# Nanobody substitutions against PatD

The target is the heterocyst frequency control protein PatD from Spirulina subsalsa.

Target sequence: MSSSPYRDGSEQFLKALITLKESIELTDPDFKQVHLHYHQLQTIVQENLSLEKLEAENLAIAPRQQSLLTEIHRTLRLLQTDVLFLQASRQKATFSQRLVLCRQRIDQLQQFCQQFLNSSP

Starting nanobody, numbered sequentially along its chain: QVQLVESGGGSVQAGGSLRLSCAASGSTSSINNMAWFRQAPGKGREGVAVIIGETIYSDAVKGRFTISQDNAKNTLYLQMNSLKPEDTAMYYCAALRVEYYGGSTRGVLTIGYWGQGTQVTVSS

Predicted starting complex, target first:
């Protein structure tokens, strides 16, 4: 018996989401660091939280877990766009609006990932 | 170096349609991802639509605008339907660049190049 790679990967993903969230909430975010933290999320998902990877390891994934995985992948792609739009903002008011959107996406990812963990056997 | 030239802007009544084009030239061999941004008077620049393996739209334009790309012509398009006065803005195309960190083969998208913009004005 061994711990599931998606359980360990989910915990890594949750930690990485906190790190990204903190980096965009700095008064003057360093977008080099923001991109590195987003890249960390992509890597964790590809290596631990993809249907392709789980199917290659012959892991049985329940339909609700499959739906949550799909939501995580989709919302992560939306977050990439939100970070891109945040970086492109040139006025404080626009930046603040986009920061709210980024926080909302990160919160959504946290919720989906926690639900995925709670649904695991 | 990449140069981006937008065209197709103009004036239209609410409910009308416009199609924007963005022609890319120069060293375009690694441009796979492109986006449209817009800036209304007195506001900051905001994202409209992006192609990053799939199309993604801002909530303000979802269902009304369609982004598409013709790689053979190095041209990005934005079909804008059901236009509203709040769509009035200078529209910019952007070419995205993939930046790699560490030894990773997967990168993060950043904005590499901007166009000069094309004006869209929607009257009520």
């Amino acid at each position: 018996m061994s711990s599931s790679p998606y359980r360990d990967g989910s915990e890594q993903f949750l930690k990485a989401l906190i790190t990204l969230k903190e980096s965009i909430e700095l008064t003057d975010p360093d977008f080099k660091q923001v991109h590195l933290h987003y890249h960390q999320l992509q890597t964790i998902v590809q290596e631990n939280l993809s249907l392709e990877k789980l199917e290659a390891e012959n892991l049985a994934i329940a339909p609700r877990q499959q739906s949550l995985l799909t939501e995580i992948h989709r919302t992560l792609r939306l977050l990439q766009t939100d970070v891109l739009f945040l970086q492109a903002s040139r006025q404080k008011a626009t930046f603040s609006q986009r920061l709210v959107l980024c926080r909302q996406r990160i919160d959504q990812l946290q919720q989906f990932c926690q639900q995925f963990l709670n649904s695991s056997p | 170096q990449v140069q981006l030239v937008e065209s197709g802007g103009g004036s239209v009544q609410a409910g009308g349609s416009l199609r924007l084009s963005c022609a890319a030239s120069g060293s375009t061999s690694s441009i796979n991802n492109m986006a449209w941004f817009r800036q209304a008077p007195g506001k900051g620049r905001e994202g409209v639509a992006v192609i990053i393996g799939e199309t993604i739209y801002s909530d303000a334009v979802k269902g009304r605008f369609t982004i598409s790309q013709d790689n053979a012509k190095n041209t990005l398009y934005l079909q804008m339907n059901s236009l509203k006065p709040e769509d009035t803005a200078m529209y910019y195309c952007a070419a995205l660049r993939v930046e790699y960190y560490g030894g990773s083969t997967r990168g993060v998208l950043t904005i590499g190049y901007w166009g000069q913009g094309t004006q869209v004005t929607v009257s009520s």

Every structure and outcome here is a computed prediction, and none is a laboratory measurement.

## Variant 1: G107L

Q: The parent sequence, meaning the best design so far, has no reliable pose on PatD, so its CDR3 residue Gly107 has no assignable contacts. How does leucine fare there?

A: The variant ranks worse and is dropped. Its pose is also uncertain. Leucine restricts the backbone more than glycine does, but no contacts are available to test that explanation.

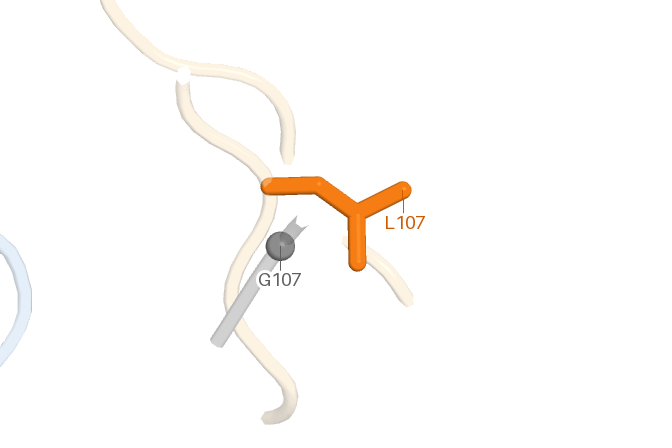
G107L is shown with the old side chain in gray and the new one in orange; target residues, blue in these close-ups, are too distant to be drawn here. Throughout, dashed lines are the polar contacts of just the one model drawn; some don't hold up in repeat predictions, and the text doesn't count them.

## Variant 2: V108N and L109F

Q: The binder's Val108 and Leu109, both in CDR3, have no established partners. What happens when the first becomes polar and the second aromatic?

A: The pair underperforms in silico and is discarded. The binding mode stays unresolved, and neither substitution can be singled out.

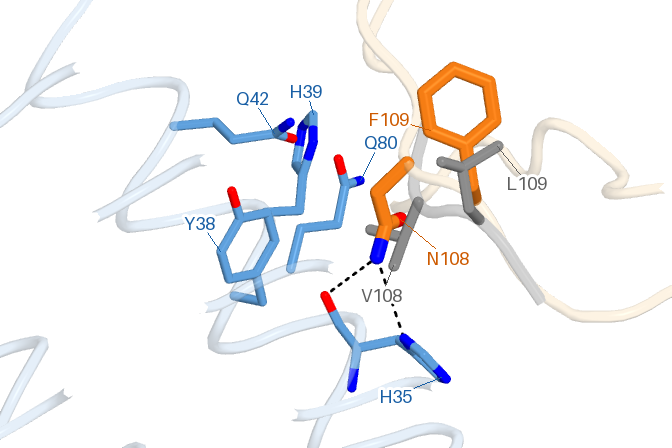
V108N and L109F are shown with target His35, Tyr38, His39, Gln42 and Gln80.

## Variant 3: I52V

Q: In the binder's CDR2, Ile52 has no dependable contacts. Does trimming it to valine matter?

A: The ranking is about the same, so isoleucine stays. This conservative substitution leaves the pose unsettled.

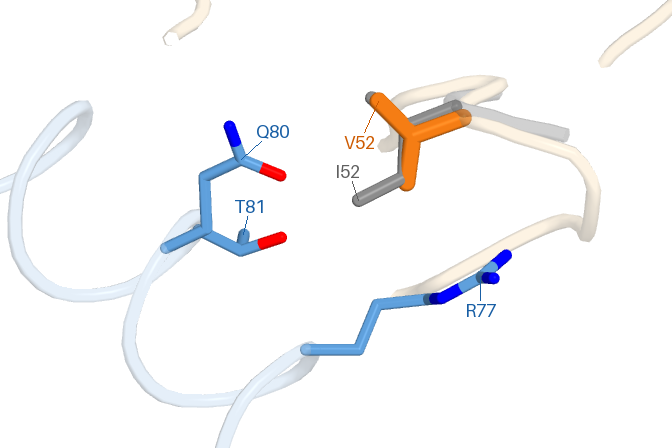
I52V is shown with target Arg77, Gln80 and Thr81.

## Variant 4: R106T

Q: What comes of replacing the binder's Arg106, a CDR3 residue without known partners, with small, neutral threonine?

A: The variant ranks roughly level with the parent sequence and is not adopted. Removing the charge yields no trustworthy pose.

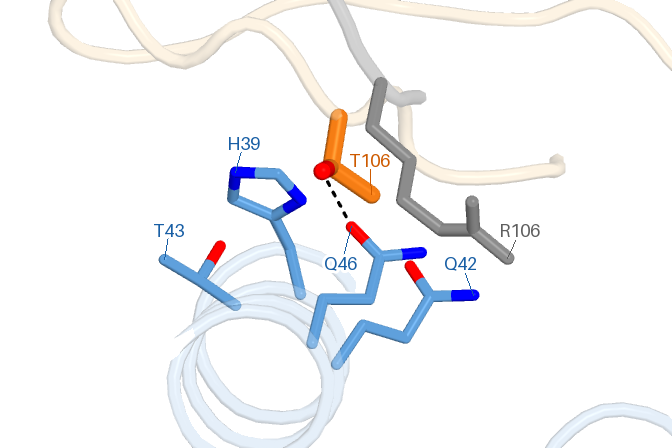
R106T is shown with target His39, Gln42, Thr43 and Gln46.

## Variant 5: Y101R

Q: The binder's Tyr101, in CDR3, cannot be placed reliably against the target. How does arginine compare?

A: Arginine ranks worse, and tyrosine remains. With both poses uncertain, contacts cannot explain the difference.

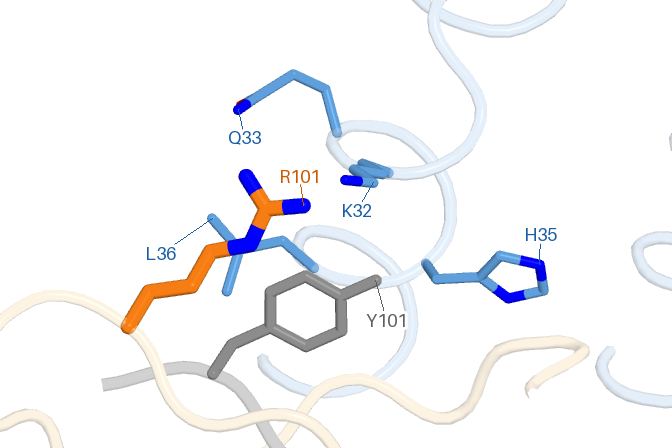
Y101R is shown with target Lys32, Gln33, His35 and Leu36.

## Variant 6: L96R

Q: The binder's Leu96, near the start of CDR3, has no defined contacts. What does a positive charge do here?

A: In silico, it underperforms and is set aside. No credible interface appears, so the cause is unclear.

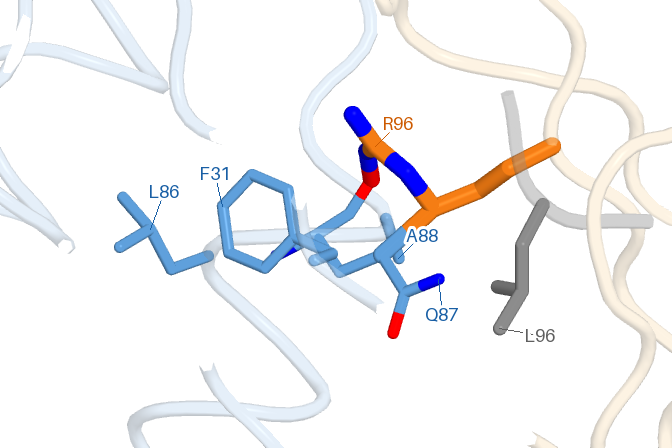
L96R is shown with target Phe31, Leu86, Gln87 and Ala88, with the old binder laid onto the new pose.

## Variant 7: S104L

Q: Midway along the binder's CDR3, Ser104 has no established partner. How does a larger, hydrophobic leucine fare?

A: It ranks worse, so serine is kept. The loop may prefer a small or polar residue here, though the pose is too doubtful to say.

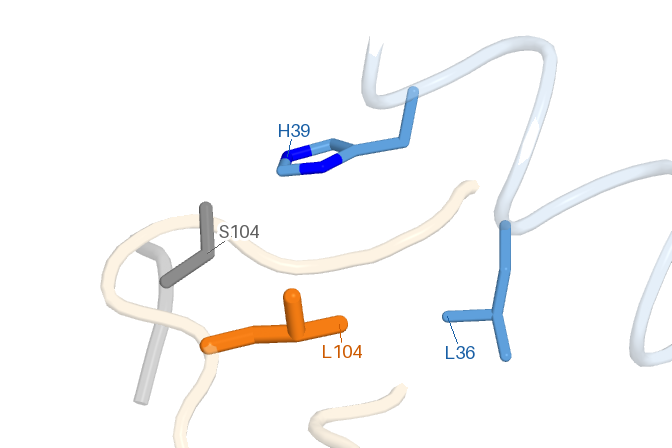
S104L is shown with target Leu36 and His39.

## Variant 8: E54A

Q: The binder's Glu54, in CDR2, has no assignable contacts. What follows when alanine removes its negative charge?

A: The variant underperforms in silico, and glutamate stays. The carboxylate may be useful, but neither design is placed well enough to show how.

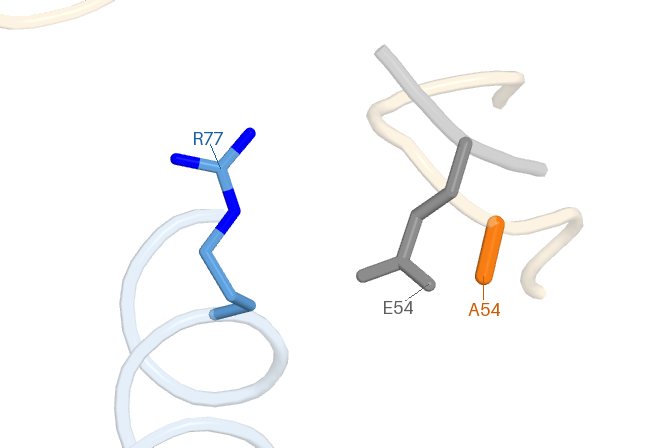
E54A is shown with target Arg77.

## Variant 9: E99I

Q: The binder's Glu99, in CDR3, likewise lacks known partners. What happens with branched, hydrophobic isoleucine in its place?

A: This variant ranks far better and becomes the parent sequence. The nanobody now adopts a confident pose, with Ile99 resting against target His35. A nonpolar side chain can plausibly cover the histidine ring without the cost of stripping water from a carboxylate.

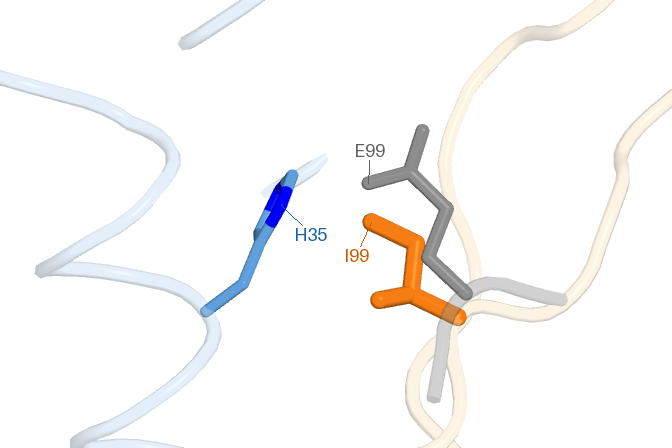
E99I is shown with target His35.

## Variant 10: R106L and V108L

Q: In the parent sequence, Arg106 hydrogen-bonds to target Gln46, and Val108 sits against target His35, Tyr38 and His39. How does leucine at both positions fare?

A: The combination ranks far worse and is dropped. The pose is no longer reliable. Leucine cannot supply arginine's side-chain hydrogen bond and may fit poorly in valine's space, but the two effects are not separated.

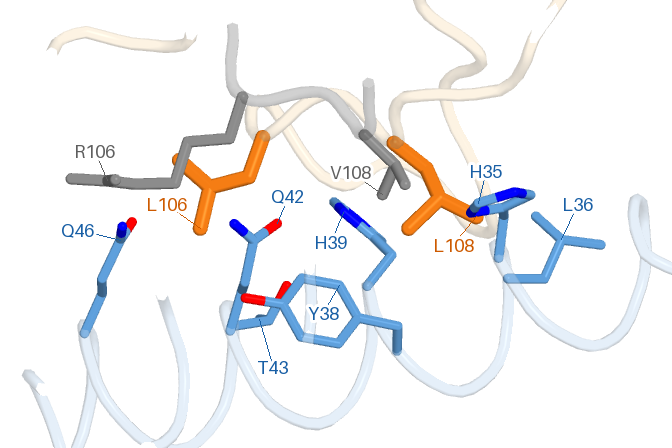
R106L and V108L are shown with target His35, Leu36, Tyr38, His39, Gln42, Thr43 and Gln46.

## Variant 11: S104M

Q: The binder's Ser104 only grazes target His39. What does a long, flexible methionine do there?

A: It underperforms by a wide margin in silico, so serine remains. The defined binding mode disappears. Since leucine also ranked worse, the loop may need a small or polar residue, which serine's faint contact alone would not reveal.

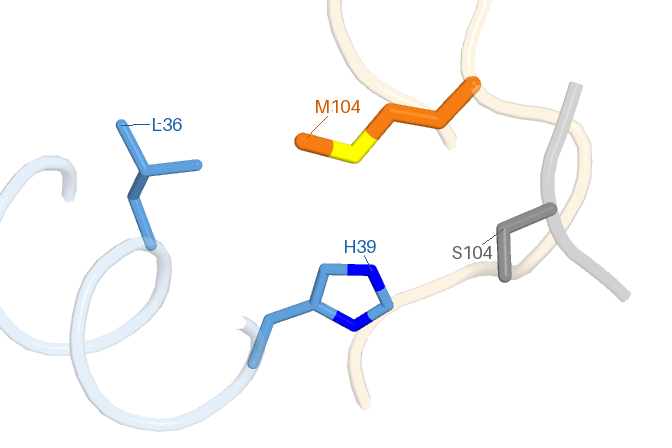
S104M is shown with target Leu36 and His39, with the variant laid onto the earlier design's pose.

## Variant 12: S104Y and I111N

Q: Binder Ser104 brushes target His39, while Ile111, late in CDR3, lightly touches target Leu84 and Ala88. How do tyrosine and asparagine compare?

A: Together they rank far worse, and neither is kept. The prediction no longer settles on a pose. Tyrosine adds bulk at 104, and asparagine brings a polar group to a nonpolar patch; either could be responsible.

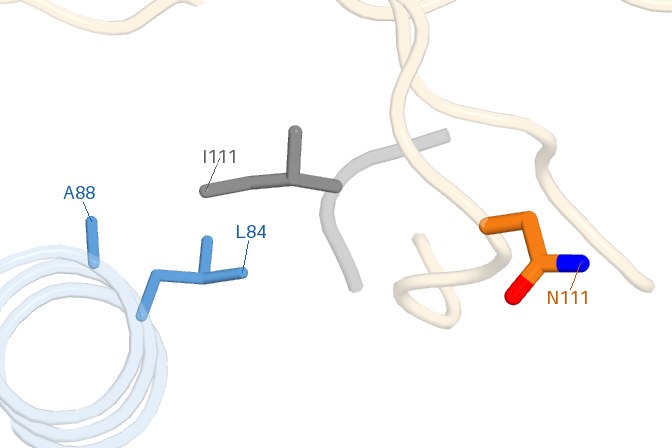
I111N is shown with target Leu84 and Ala88, with the variant laid onto the earlier design's pose.

## Variant 13: Y101G

Q: The binder's Tyr101 hydrogen-bonds to the backbone of target Leu36 and lies against Leu36 and His39. What happens when glycine removes the side chain?

A: The variant outperforms the parent sequence in silico and replaces it. Gly101 barely reaches target His39, but the binder's neighboring Tyr100 gains a hydrogen bond to the backbone of target Lys32 and packs against His35 and Leu36. Glycine probably gives Tyr100 the room or flexibility to settle there. That appears to outweigh the lost contacts, including a backbone hydrogen bond from binder Gly107 to target Gln42.

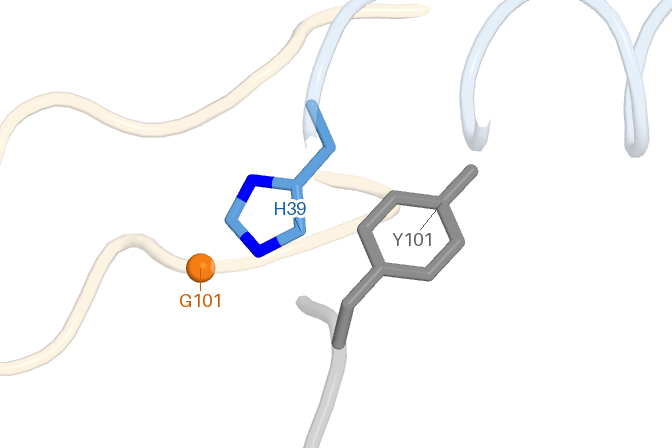
Y101G is shown with target His39, with the old binder laid onto the new pose.

## Variant 14: R106N and T110H

Q: Binder Arg106 now lies against the like-charged target Arg77. Thr110, also in CDR3, hydrogen-bonds to target His35 and Gln87 and packs against His35. How do asparagine at 106 and histidine at 110 fare?

A: The pair ranks far worse and is discarded. Asn106 just skims target Gln42 and Gln46. His110 still touches target His35 but makes neither of threonine's hydrogen bonds, and binder Leu109 loses its backbone bond to His35. Disruption of this polar network is a plausible cause, though neither substitution is isolated.

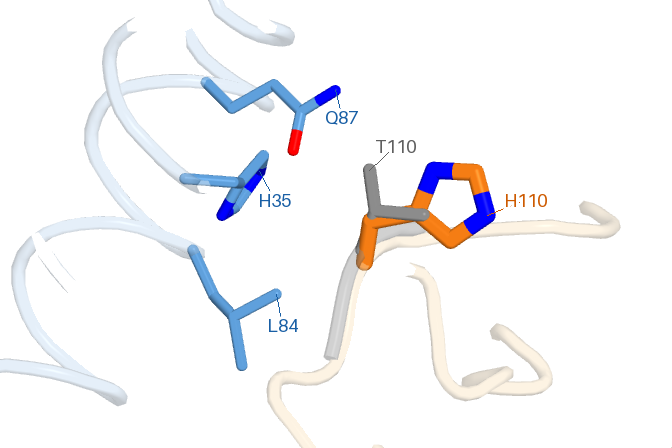
T110H is shown with target His35, Leu84 and Gln87.

## Variant 15: Y100G

Q: The binder's Tyr100, in CDR3, hydrogen-bonds to the backbone of target Lys32 and packs against His35, Leu36 and His39. What does glycine do at this position?

A: It ranks far worse, so tyrosine stays. The nanobody loses its confident placement, suggesting that Tyr100 anchors the loop through its broad ring and its hydrogen bond.

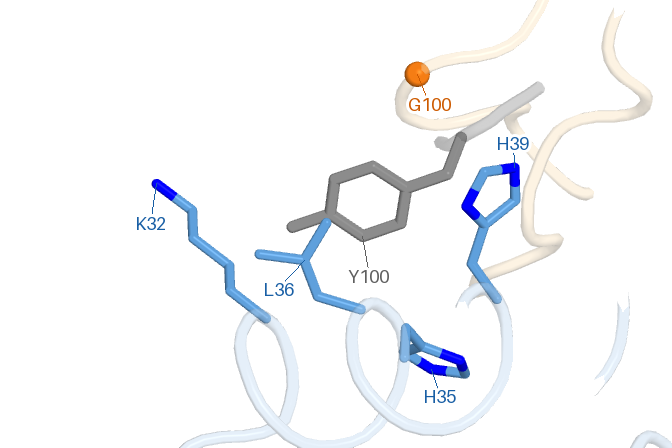
Y100G is shown with target Lys32, His35, Leu36 and His39.

## Variant 16: R106T

Q: With binder Arg106 packed beside the positively charged target Arg77, how does threonine compare in this parent sequence?

A: The ranking is essentially unchanged, and arginine is retained. Thr106 makes only glancing contact with target Gln42 and Gln46, while binder Lys43 loses a backbone hydrogen bond to target Gln91. Relief from repulsion may offset the lost contacts, or position 106 may simply contribute little.

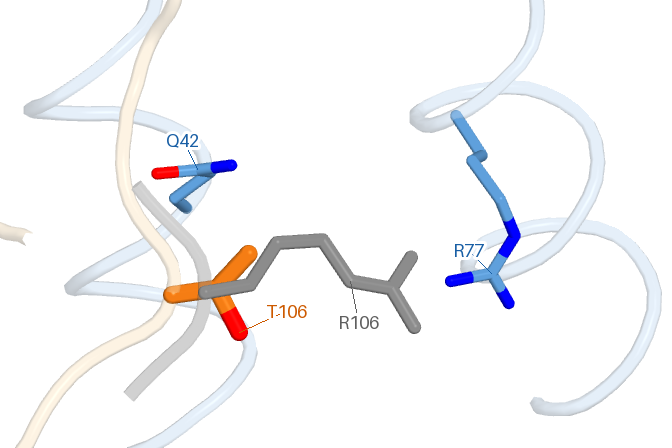
R106T is shown with target Gln42 and Arg77.

## Variant 17: S58D and L109F

Q: Binder Ser58, in CDR2, has no steady target contact. Leu109 hydrogen-bonds through its backbone to target His35 and Gln80 and packs against Gln80. What do aspartate at 58 and phenylalanine at 109 bring?

A: The pair ranks better, and both substitutions are carried forward. Asp58 forms a salt bridge with target Arg98. Phe109 keeps the backbone bond to Gln80 but not leucine's other contacts, and the bond from binder Lys43 to target Gln91 is lost. The new charge pairing is a plausible source of the gain, but neither substitution is tried alone.

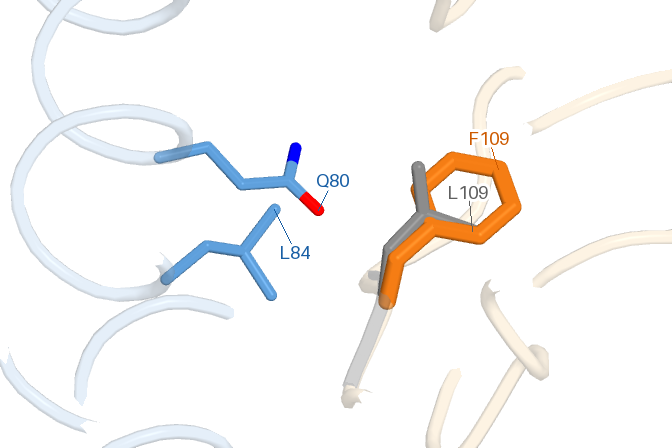
L109F is shown with target Gln80 and Leu84.

## Variant 18: G101F

Q: The binder's Gly101 makes only slight contact with target His39. How does a phenylalanine ring fare there?

A: The variant underperforms in silico, and glycine stays. Phe101 packs against target His35, Leu36 and His39, while binder Arg106 gains contact with target Gln42, and Phe109 with target Gln80 and Leu84. However, Tyr100 loses its bond to the Lys32 backbone and its packing on His35 and Leu36. As with tyrosine at 101, the ring seems to compete with Tyr100 for the same surface.

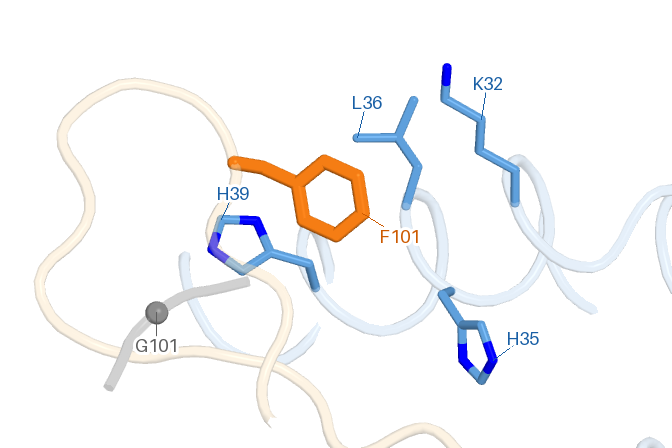
G101F is shown with target Lys32, His35, Leu36 and His39, with the old binder laid onto the new pose.

## The resulting design

Variant 17 is the best overall. It carries S58D, E99I, Y101G and L109F, ranks far better than the start and has a confidently predicted interface.

Final sequence: QVQLVESGGGSVQAGGSLRLSCAASGSTSSINNMAWFRQAPGKGREGVAVIIGETIYDDAVKGRFTISQDNAKNTLYLQMNSLKPEDTAMYYCAALRVIYGGGSTRGVFTIGYWGQGTQVTVSS

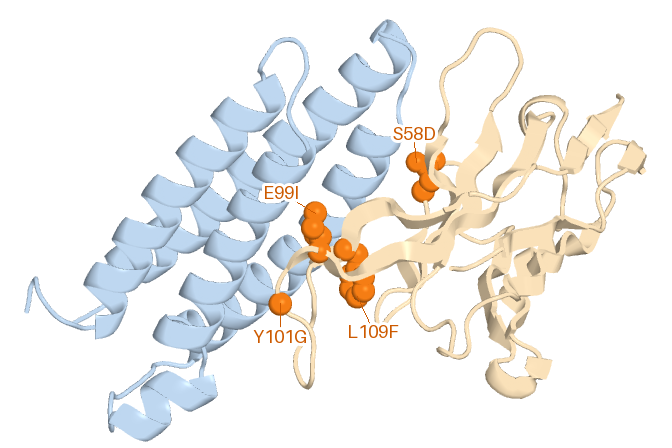
The whole final complex is shown with the target in pale blue, the binder in pale orange and the side chains that differ from the start as orange spheres.

## What PatD wants from a binder

The predictions favor nonpolar and aromatic CDR3 side chains against the target helix bearing Lys32, His35, Leu36, Tyr38 and His39. The clearest evidence supports isoleucine at binder position 99 and tyrosine at 100, with glycine at 101 apparently making room. Binder Val108 covers the same helix.

Polar groups appear to secure the loop, with binder Thr110 bonding to target Gln87 and the Phe109 backbone to target Gln80. In CDR2, acidic side chains suit the target's arginines: Glu54 pairs with Arg77, and Asp58 with Arg98.

Nonpolar binder residues complete the modelled interface. Val50 and Ile56 meet target Thr81, with Ile56 also reaching Leu78. Ile111 and the framework's Phe37 and Trp114 gather around target Ala88, with Phe37 also touching Phe85. Backbone bonds from binder Gly42 and Gly44 reach target Gln91. Most of these positions are untested individually.

The predictions disfavor glutamate at 99, removing the side chain at 100, large side chains at 101 and bulky hydrophobic ones at 104. Position 106 tolerates threonine, while changes at 108, 110 and 111 warrant caution, having ranked worse only in combinations.